Mutating a minibinder against oyster TRIM3

The target was tripartite motif-containing protein 3 (TRIM3) from oysters, possibly a single domain of it: MNLDICVADGHNNAIIVVNCAGKLRFRYTGIFNPIGIATDSQGRILAVEAPENRIHILDQDGQFLRYIDNCGLLTPWGLSVDNDDKLIVLRRDSGNVKKIQYCQ

The starting design was a 66-residue minibinder: SEKTYTIIIDLDGPSNVAVLINKKVITVKSPIGEVDFENDGVKYTLKAEIKRKDGKPVLELTLTQL

The two are predicted to dock like this:
């Protein structure tokens, strides 16, 4: 559902997804201190695991697909996905923006 | 008429919380974040607020169809 609400709860090391009626769809706990989140055109969830300098990719049902950790990510903080499903990463320390084509 | 839904999510301690709906992100540090968006021609507001309930932090989400 495109009105699902995705919550990155950094203190509790979890990503929580509820539907718009408030029913829990899933809780993903394989991530440490998630702080930035985005979705792509296929409903995948991308979340920053800041202490590990990597990004988790989940499918729309919360199943882990893969990391993004081999593209020179340093201090990732903010995420967005553009209309071409390219990942835009804001780095915390420099404010620089990196644009990453992640596999698909 | 206008519809409003309220969703409560228990938090387990103080945190910065990021909330994503319809590709829009609210970062909720204190006390309230809010975003407007449109889906299939229908306008919505999502409000996100960290509150205390029984001394514990909760995330209150209020989705309003306009």
């Amino acid at each position: 559902m495109n009105l699902d609400i995705c919550v990155a709860d950094g203190h509790n090391n979890a990503i929580i997804v509820v539907n718009c009626a408030g029913k829990l769809r899933f809780r993903y706990t394989g991530i440490f201190n998630p702080i930035g989140i985005a979705t792509d055109s296929q409903g995948r969830i991308l979340a920053v695991e800041a202490p590990e300098n990597r990004i988790h990719i989940l499918d729309q049902d919360g199943q882990f697909l893969r990391y993004i950790d081999n593209c020179g990510l340093l201090t990732p903080w903010g995420l967005s996905v553009d209309n071409d499903d390219k990942l835009i990463v804001l780095r915390r320390d420099s404010g620089n923006v990196k644009k990453i084509q992640y596999c698909q | 008429s206008e519809k409003t839904y309220t969703i409560i999510i228990d938090l387990d301690g103080p945190s910065n919380v990021a909330v994503l709906i319809n590709k829009k992100v609210i970062t909720v540090k204190s006390p309230i974040g809010e975003v407007d968006f449109e889906n299939d021609g229908v306008k919505y507001t999502l409000k996100a607020e960290i509150k205390r309930k029984d001394g514990k932090p909760v995330l209150e989400l209020t989705l309003t169809q306009l």

The site lay along a target strand. Binder Ala18 and Leu20, in strand 2, paired backbone to backbone with target Ala8 and Cys6. Binder Val17, Val19 and Leu59 met target Val7, binder Ile21 and Leu61 met target Ile5, and binder Phe37, Asn39 and Tyr44 gathered around target Leu3. Binder Ile7 rested on target Val18, Ala21 and Gly22.

All structures and outcomes here are model predictions, not experimental findings. Each mutant was compared with the baseline, the best design up to that point.

The mutant L11A, V19I, L63K ranked lower than the starting design. Binder Val19 had rested on target Val7, while binder Leu11 and Leu63 only grazed the surface. The mutant could not be placed reliably, so the cause remained unclear.

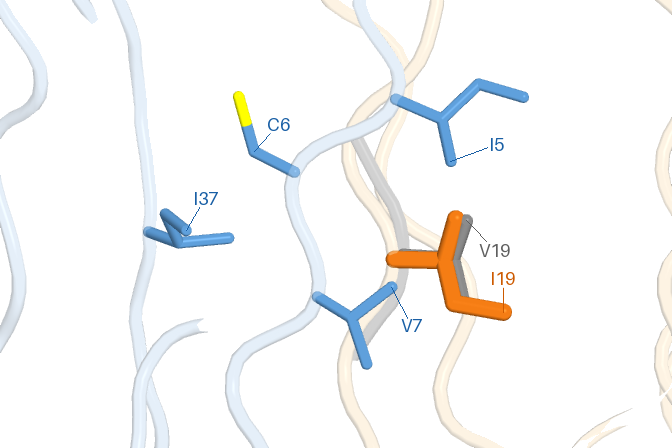
V19I near target Ile5, Val7 and Ile37, with the old side chain gray, the new one orange and target residues blue. These views use one predicted model apiece and draw its polar contacts as dashes; the text follows the consensus of the predictions, so the two can differ.

With D12K, A18L and L20S, computed binding went up. Binder strand 2 kept its backbone pairing, while Leu18 reached target Ile35 and Ser20 hydrogen-bonded to target Thr39. Those matches, nonpolar to nonpolar and hydroxyl to polar, plausibly outweighed placing binder Lys12 near the likewise positive target Arg27. All three mutations were carried forward.

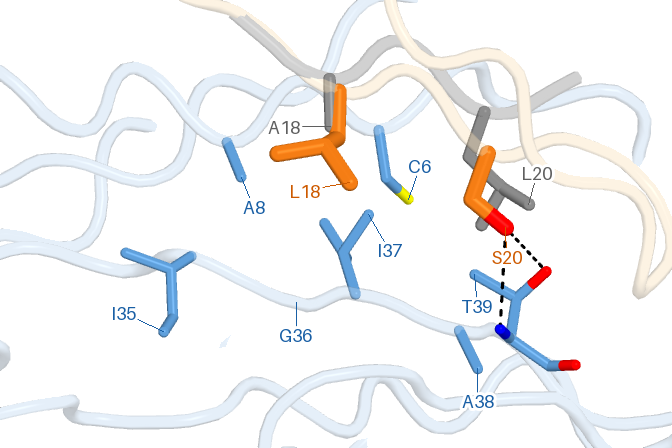
L20S and A18L beside target Cys6, Ala8, Ile35 and Thr39.

The predicted effect of S15G, S20L and K23G was strongly negative, and no dependable pose emerged. The mutations removed the binder side chains that had hydrogen-bonded to target Asp9 and Thr39 and formed a salt bridge with target Asp85. Their separate costs could not be distinguished.

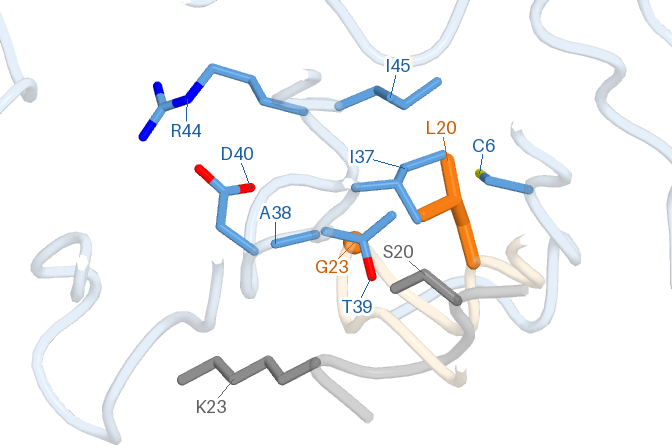
S20L and K23G overlaid on the baseline pose, near target Ile37, Thr39 and Asp40.

L11K with E49Q lowered computed binding. Neither new residue, in a binder loop and strand 5 respectively, held a lasting target contact. Binder Ile7 lost packing against target Cys20 and Gly22, but the local contacts did not explain why.

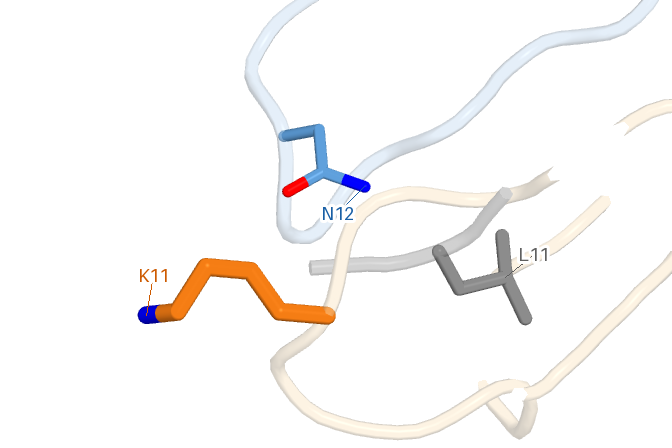
L11K near target Asn12, with the baseline overlaid on the mutant's pose.

Combining L18F, I21L and L59M gave a mutant that ranked far lower. The original strand residues had covered target Ile35, Leu3, Ile5 and Val7, and the replacements left the pose uncertain. All remained hydrophobic, which suggested that shape mattered as well as greasiness.

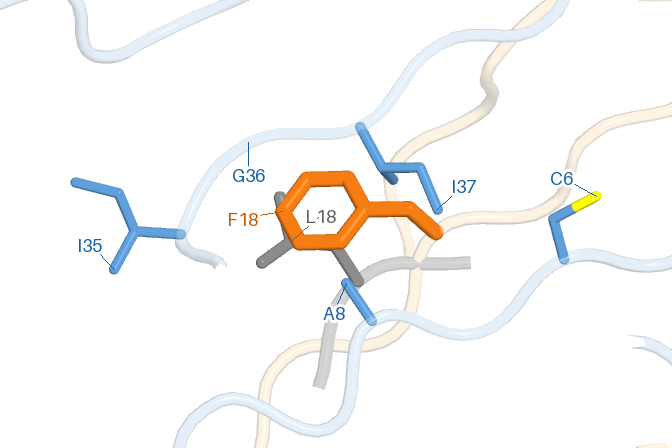
L18F overlaid on the baseline pose, near target Ala8, Ile35 and Ile37.

For V19T, K23Y and N39Y, the predicted effect was negative. Binder Thr19 still met target Val7, and both tyrosines reached target Met1, but the salt bridge from binder Lys23 to target Asp85 disappeared. The added packing may not have repaid that loss or the cost of a hydroxyl beside a nonpolar surface.

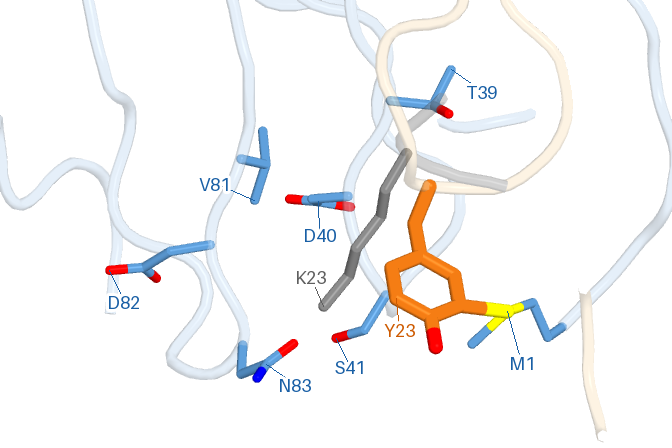
K23Y among target Met1, Asp40, Ser41 and Asp82.

Computed binding went down with L18S, S20V and V25K. Binder Ser18 traded packing on target Ile35 for a hydrogen bond to its backbone, and binder Val20 had no hydroxyl to offer target Thr39. In binder strand 3, Lys25 gave up valine's contact with target Ile37. Poorer cover of the two isoleucines was one possible cause.

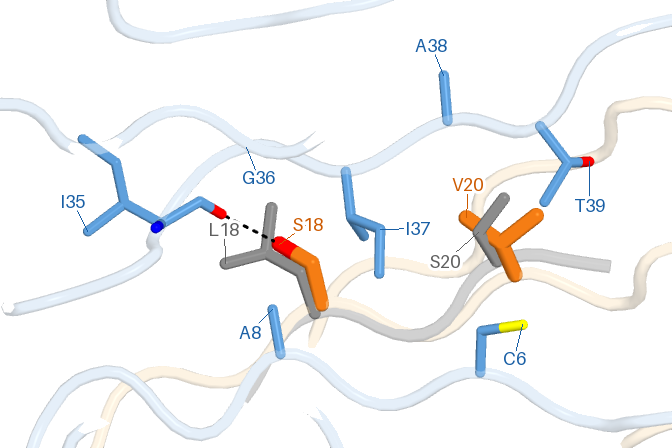
S20V and L18S beside target Ile35, Ile37 and Thr39.

V17I, L18S, V19W and L61Y together ranked far lower, without a trustworthy pose. Binder Val19 and Leu61 had fitted against target Val7 and Ile5. Aromatic rings may have crowded that space, though the other mutations could also have contributed.

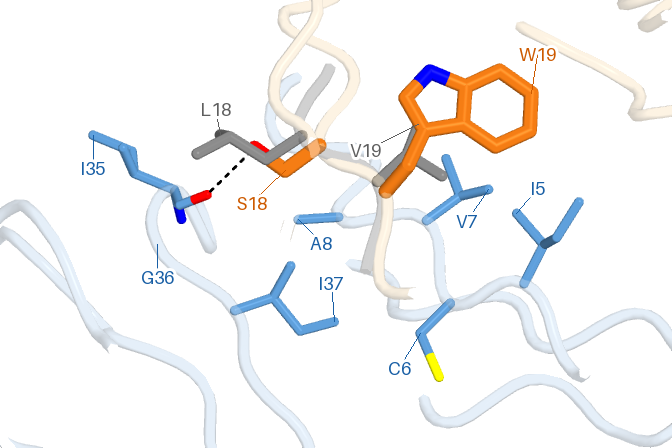
L18S and V19W near target Ile5, Val7 and Ile35.

The mutations S15A, L18A, K23I and V25L sent computed binding sharply down. Binder Ala15 lost the hydrogen bond to target Asp9, binder Ala18 no longer reached target Ile35, and binder Ile23 could not pair with the charge of target Asp85. Binder Leu25 preserved contact with target Ile37, so the other losses seemed the likelier explanation.

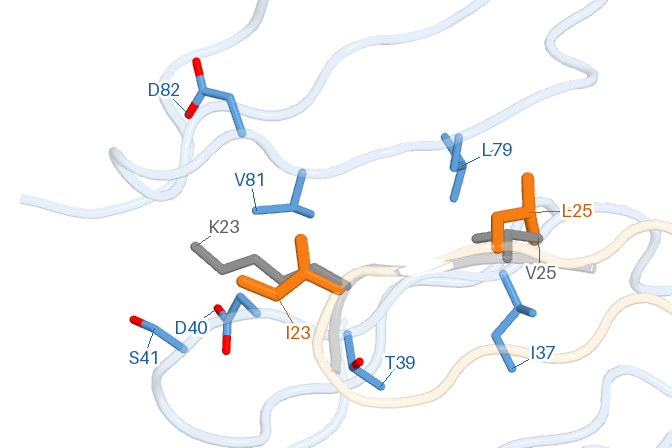
K23I and V25L near target Ile37, Thr39, Asp40 and Val81.

Y5N, G13K, K23G and E34S had a positive predicted effect. In binder strand 1, Asn5 hydrogen-bonded to the backbone of target Cys20, which tyrosine had only brushed. In the following binder loop, Lys13 gained packing and hydrogen bonds at target His11 and Asn12, and the Pro14 backbone also bonded to that histidine. These gains apparently outweighed losing the binder's Lys23 salt bridge, while its position 34 stayed off the interface. This mutant became the baseline.

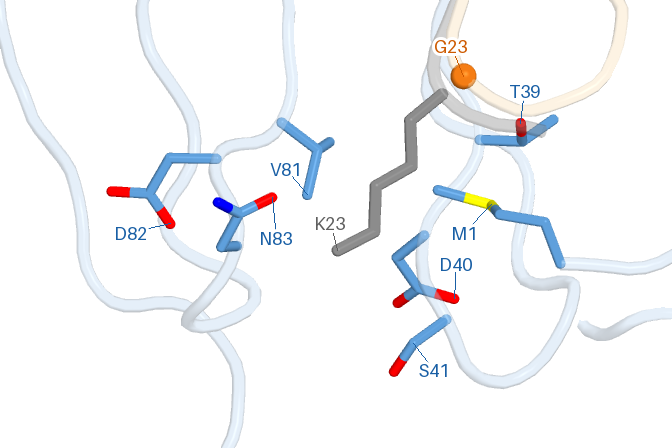
K23G near target Met1, Thr39, Asp40 and Asp82.

Pairing I9G with K13W ranked far lower. Binder Ile9 had lain on target Ile16 and Val18, and binder Lys13 had held target His11 and Asn12. Neither replacement kept a stable contact. Gains and losses along binder strand 1 suggested that the strand had shifted.

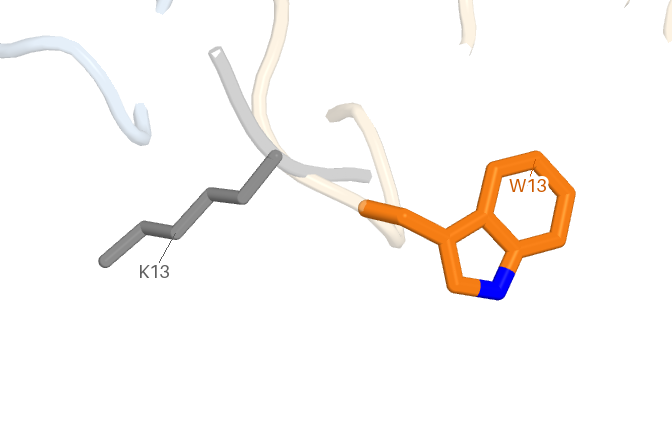
K13W, with the baseline overlaid on the mutant's pose.

S15G, N16P and L61M left computed binding about level, and the baseline was retained. Binder loop positions 15 and 16 lost their hydrogen bonds to target Asp9, Gly10 and His11, while binder Met61 reached target Val7 as well as Ile5. Extra packing may have offset the polar losses.

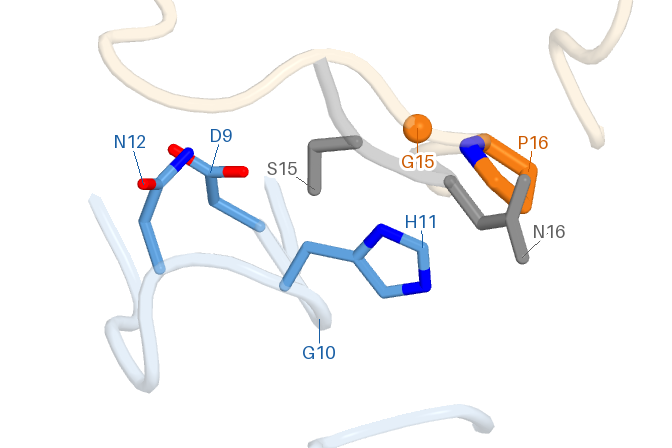
S15G and N16P beside target Asp9, Gly10 and His11.

With I7L, I9V, V17F and G23M, the predicted effect was strongly negative. Binder Leu7 kept isoleucine's partners, and binder Phe17 and Met23 added contacts, so a fuller interface was no guarantee. The shorter binder Val9 lost target Val18 and scarcely reached Ile16, a possible cause alongside lost hydrogen bonds to target His11.

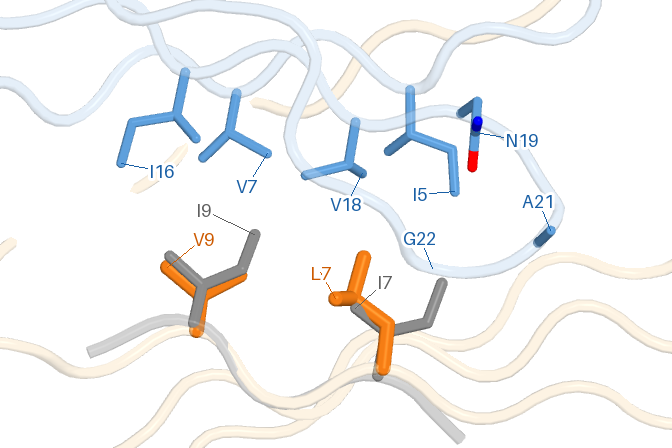
I7L and I9V near target Ile16, Val18 and Gly22.

Computed binding fell steeply for V19E, I21Q and N22Q, and the mutant's placement was unresolved. Binder Ile21 had covered target Leu3 and Ile5, with binder Val19 close to target Val7 and binder Asn22 skimming target Met1. A charge and an amide probably suited this nonpolar patch poorly, since burying them strips away water.

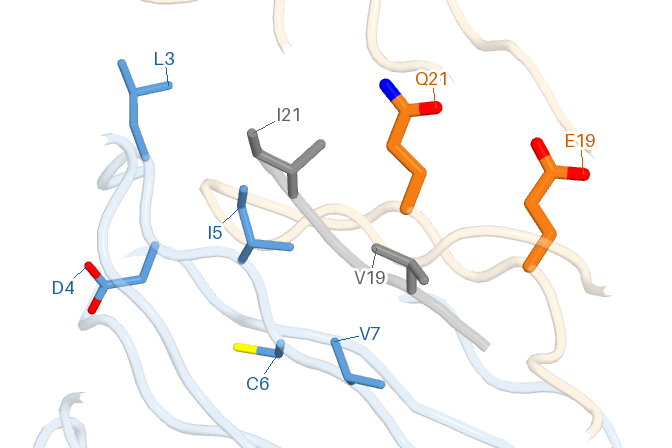
I21Q and V19E overlaid on the baseline pose, near target Leu3, Ile5 and Val7.

The mutant N5F, S20D, F37Y, L61I ranked lower. Binder Asp20 gained a hydrogen bond to target Thr39, and binder Tyr37 and Ile61 kept their respective partners, target Leu3 and Ile5. However, binder Phe5 lost the bond to target Cys20, and binder Leu46 came away from target Ile5. Either loss might have contributed.

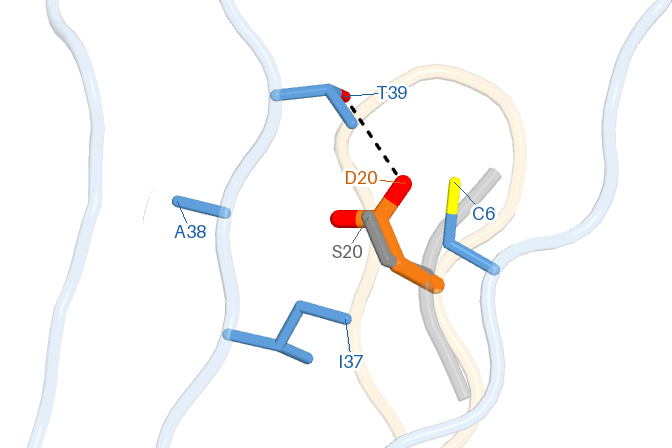
S20D beside target Cys6, Ile37 and Thr39.

The predicted effect of N5Y and P14I was negative. Binder Tyr5 lacked asparagine's hydrogen bond to target Cys20, and binder Ile14 lacked proline's backbone bond to target His11. Both aromatic replacements of binder Asn5 had accompanied a decline, hinting that a small polar group fitted better, although neither was tested alone.

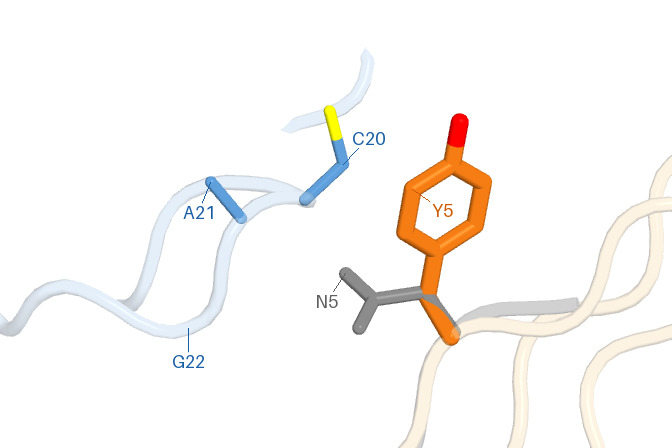
N5Y near target Cys20, Ala21 and Gly22.

I7L, V17A and L18F brought a large drop in computed binding. Binder Leu7 kept its contacts, Ala17 withdrew from target Val7, and binder Phe18 spread across target Ile35 and Gly36. Meanwhile binder Lys13 let go of target Asn12, suggesting that altered strand packing had disturbed the adjoining loop.

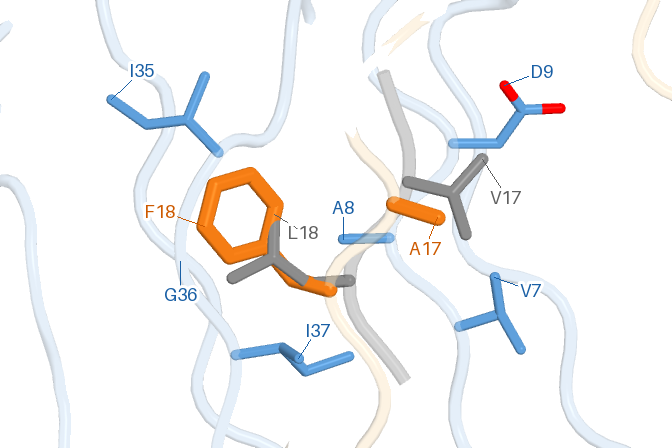
L18F and V17A near target Val7, Ala8, Ile35 and Gly36.

A mutant carrying K13Y, P14T, L18Q and N22Q ranked far lower. The binder loop at positions 13 to 16 lost hydrogen bonds to target Gly10, His11 and Asn12. Binder Gln18 exchanged packing on target Ile35 for a bond to the backbone of target Ile37. New contacts from binder Gln22 to target Met1 and Leu3 apparently did not compensate.

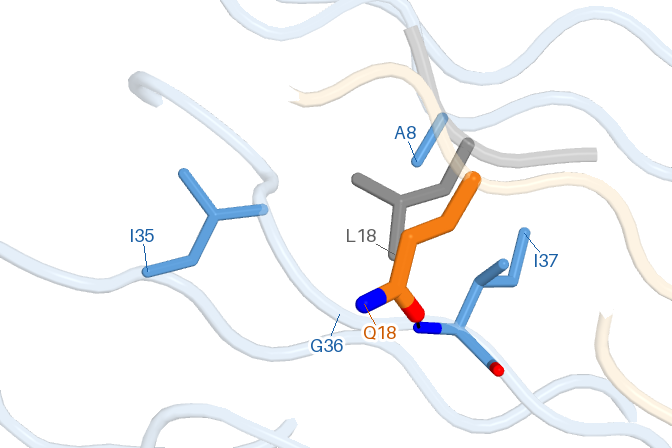
L18Q beside target Ala8, Ile35 and Ile37.

With P31D and N39K, computed binding went up, and both mutations were kept. In binder strand 4, Lys39 retained asparagine's contact with target Leu3, lay against target Met1 and hydrogen-bonded to its backbone. Lysine's long nonpolar stem and polar tip plausibly suited this spot. Binder loop position 31 had no persistent contact before or after, though an indirect contribution remained possible.

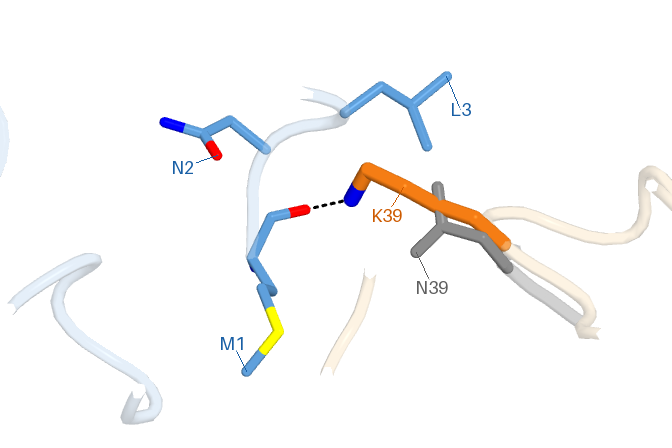
N39K beside target Met1, Asn2 and Leu3.

The best design ranked far higher than the start and carried Y5N, D12K, G13K, A18L, L20S, K23G, P31D, E34S and N39K: SEKTNTIIIDLKKPSNVLVSINGKVITVKSDIGSVDFEKDGVKYTLKAEIKRKDGKPVLELTLTQL

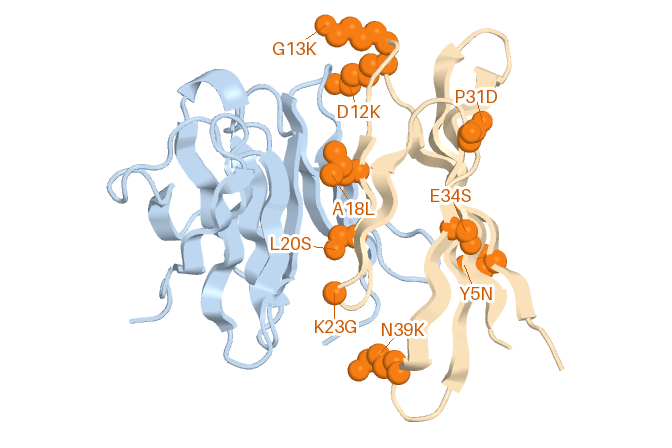
The final complex, with the target pale blue, the binder pale orange and side chains that differ from the start as orange spheres.

The predictions favored a binder strand paired with the backbone of target Cys6 and Ala8, with leucine at binder position 18 to cover target Ile35 and serine at binder position 20. Hydrophobic side chains surrounded this pairing in the confidently modelled final interface. Binder Ile21, Leu46, Leu59 and Leu61 covered target Ile5 and Val7, and binder Phe37 and Tyr44 covered target Leu3. Binder Ile7 met target Ala21 and Gly22, while binder Ile9 met target Ile16.

At the edges, the predictions favored hydrogen bonds to the target backbone: binder Asn5 to target Cys20, binder Lys39 to target Met1, and the binder loop from Lys13 to Asn16 to target Gly10 through Asn12. Binder positions 15 and 16 tolerated change in one combination, and the salt bridge from binder position 23 was dispensable alongside gains elsewhere.

The predictions disfavored mutants with a smaller residue at binder position 9, aromatics at 5, 13 or 18, or polar groups at 18, 19 or 21. Even conservative swaps at binder positions 7 and 21 appeared in mutants that ranked far lower. Because mutations always came in groups, each of these preferences remained an inference.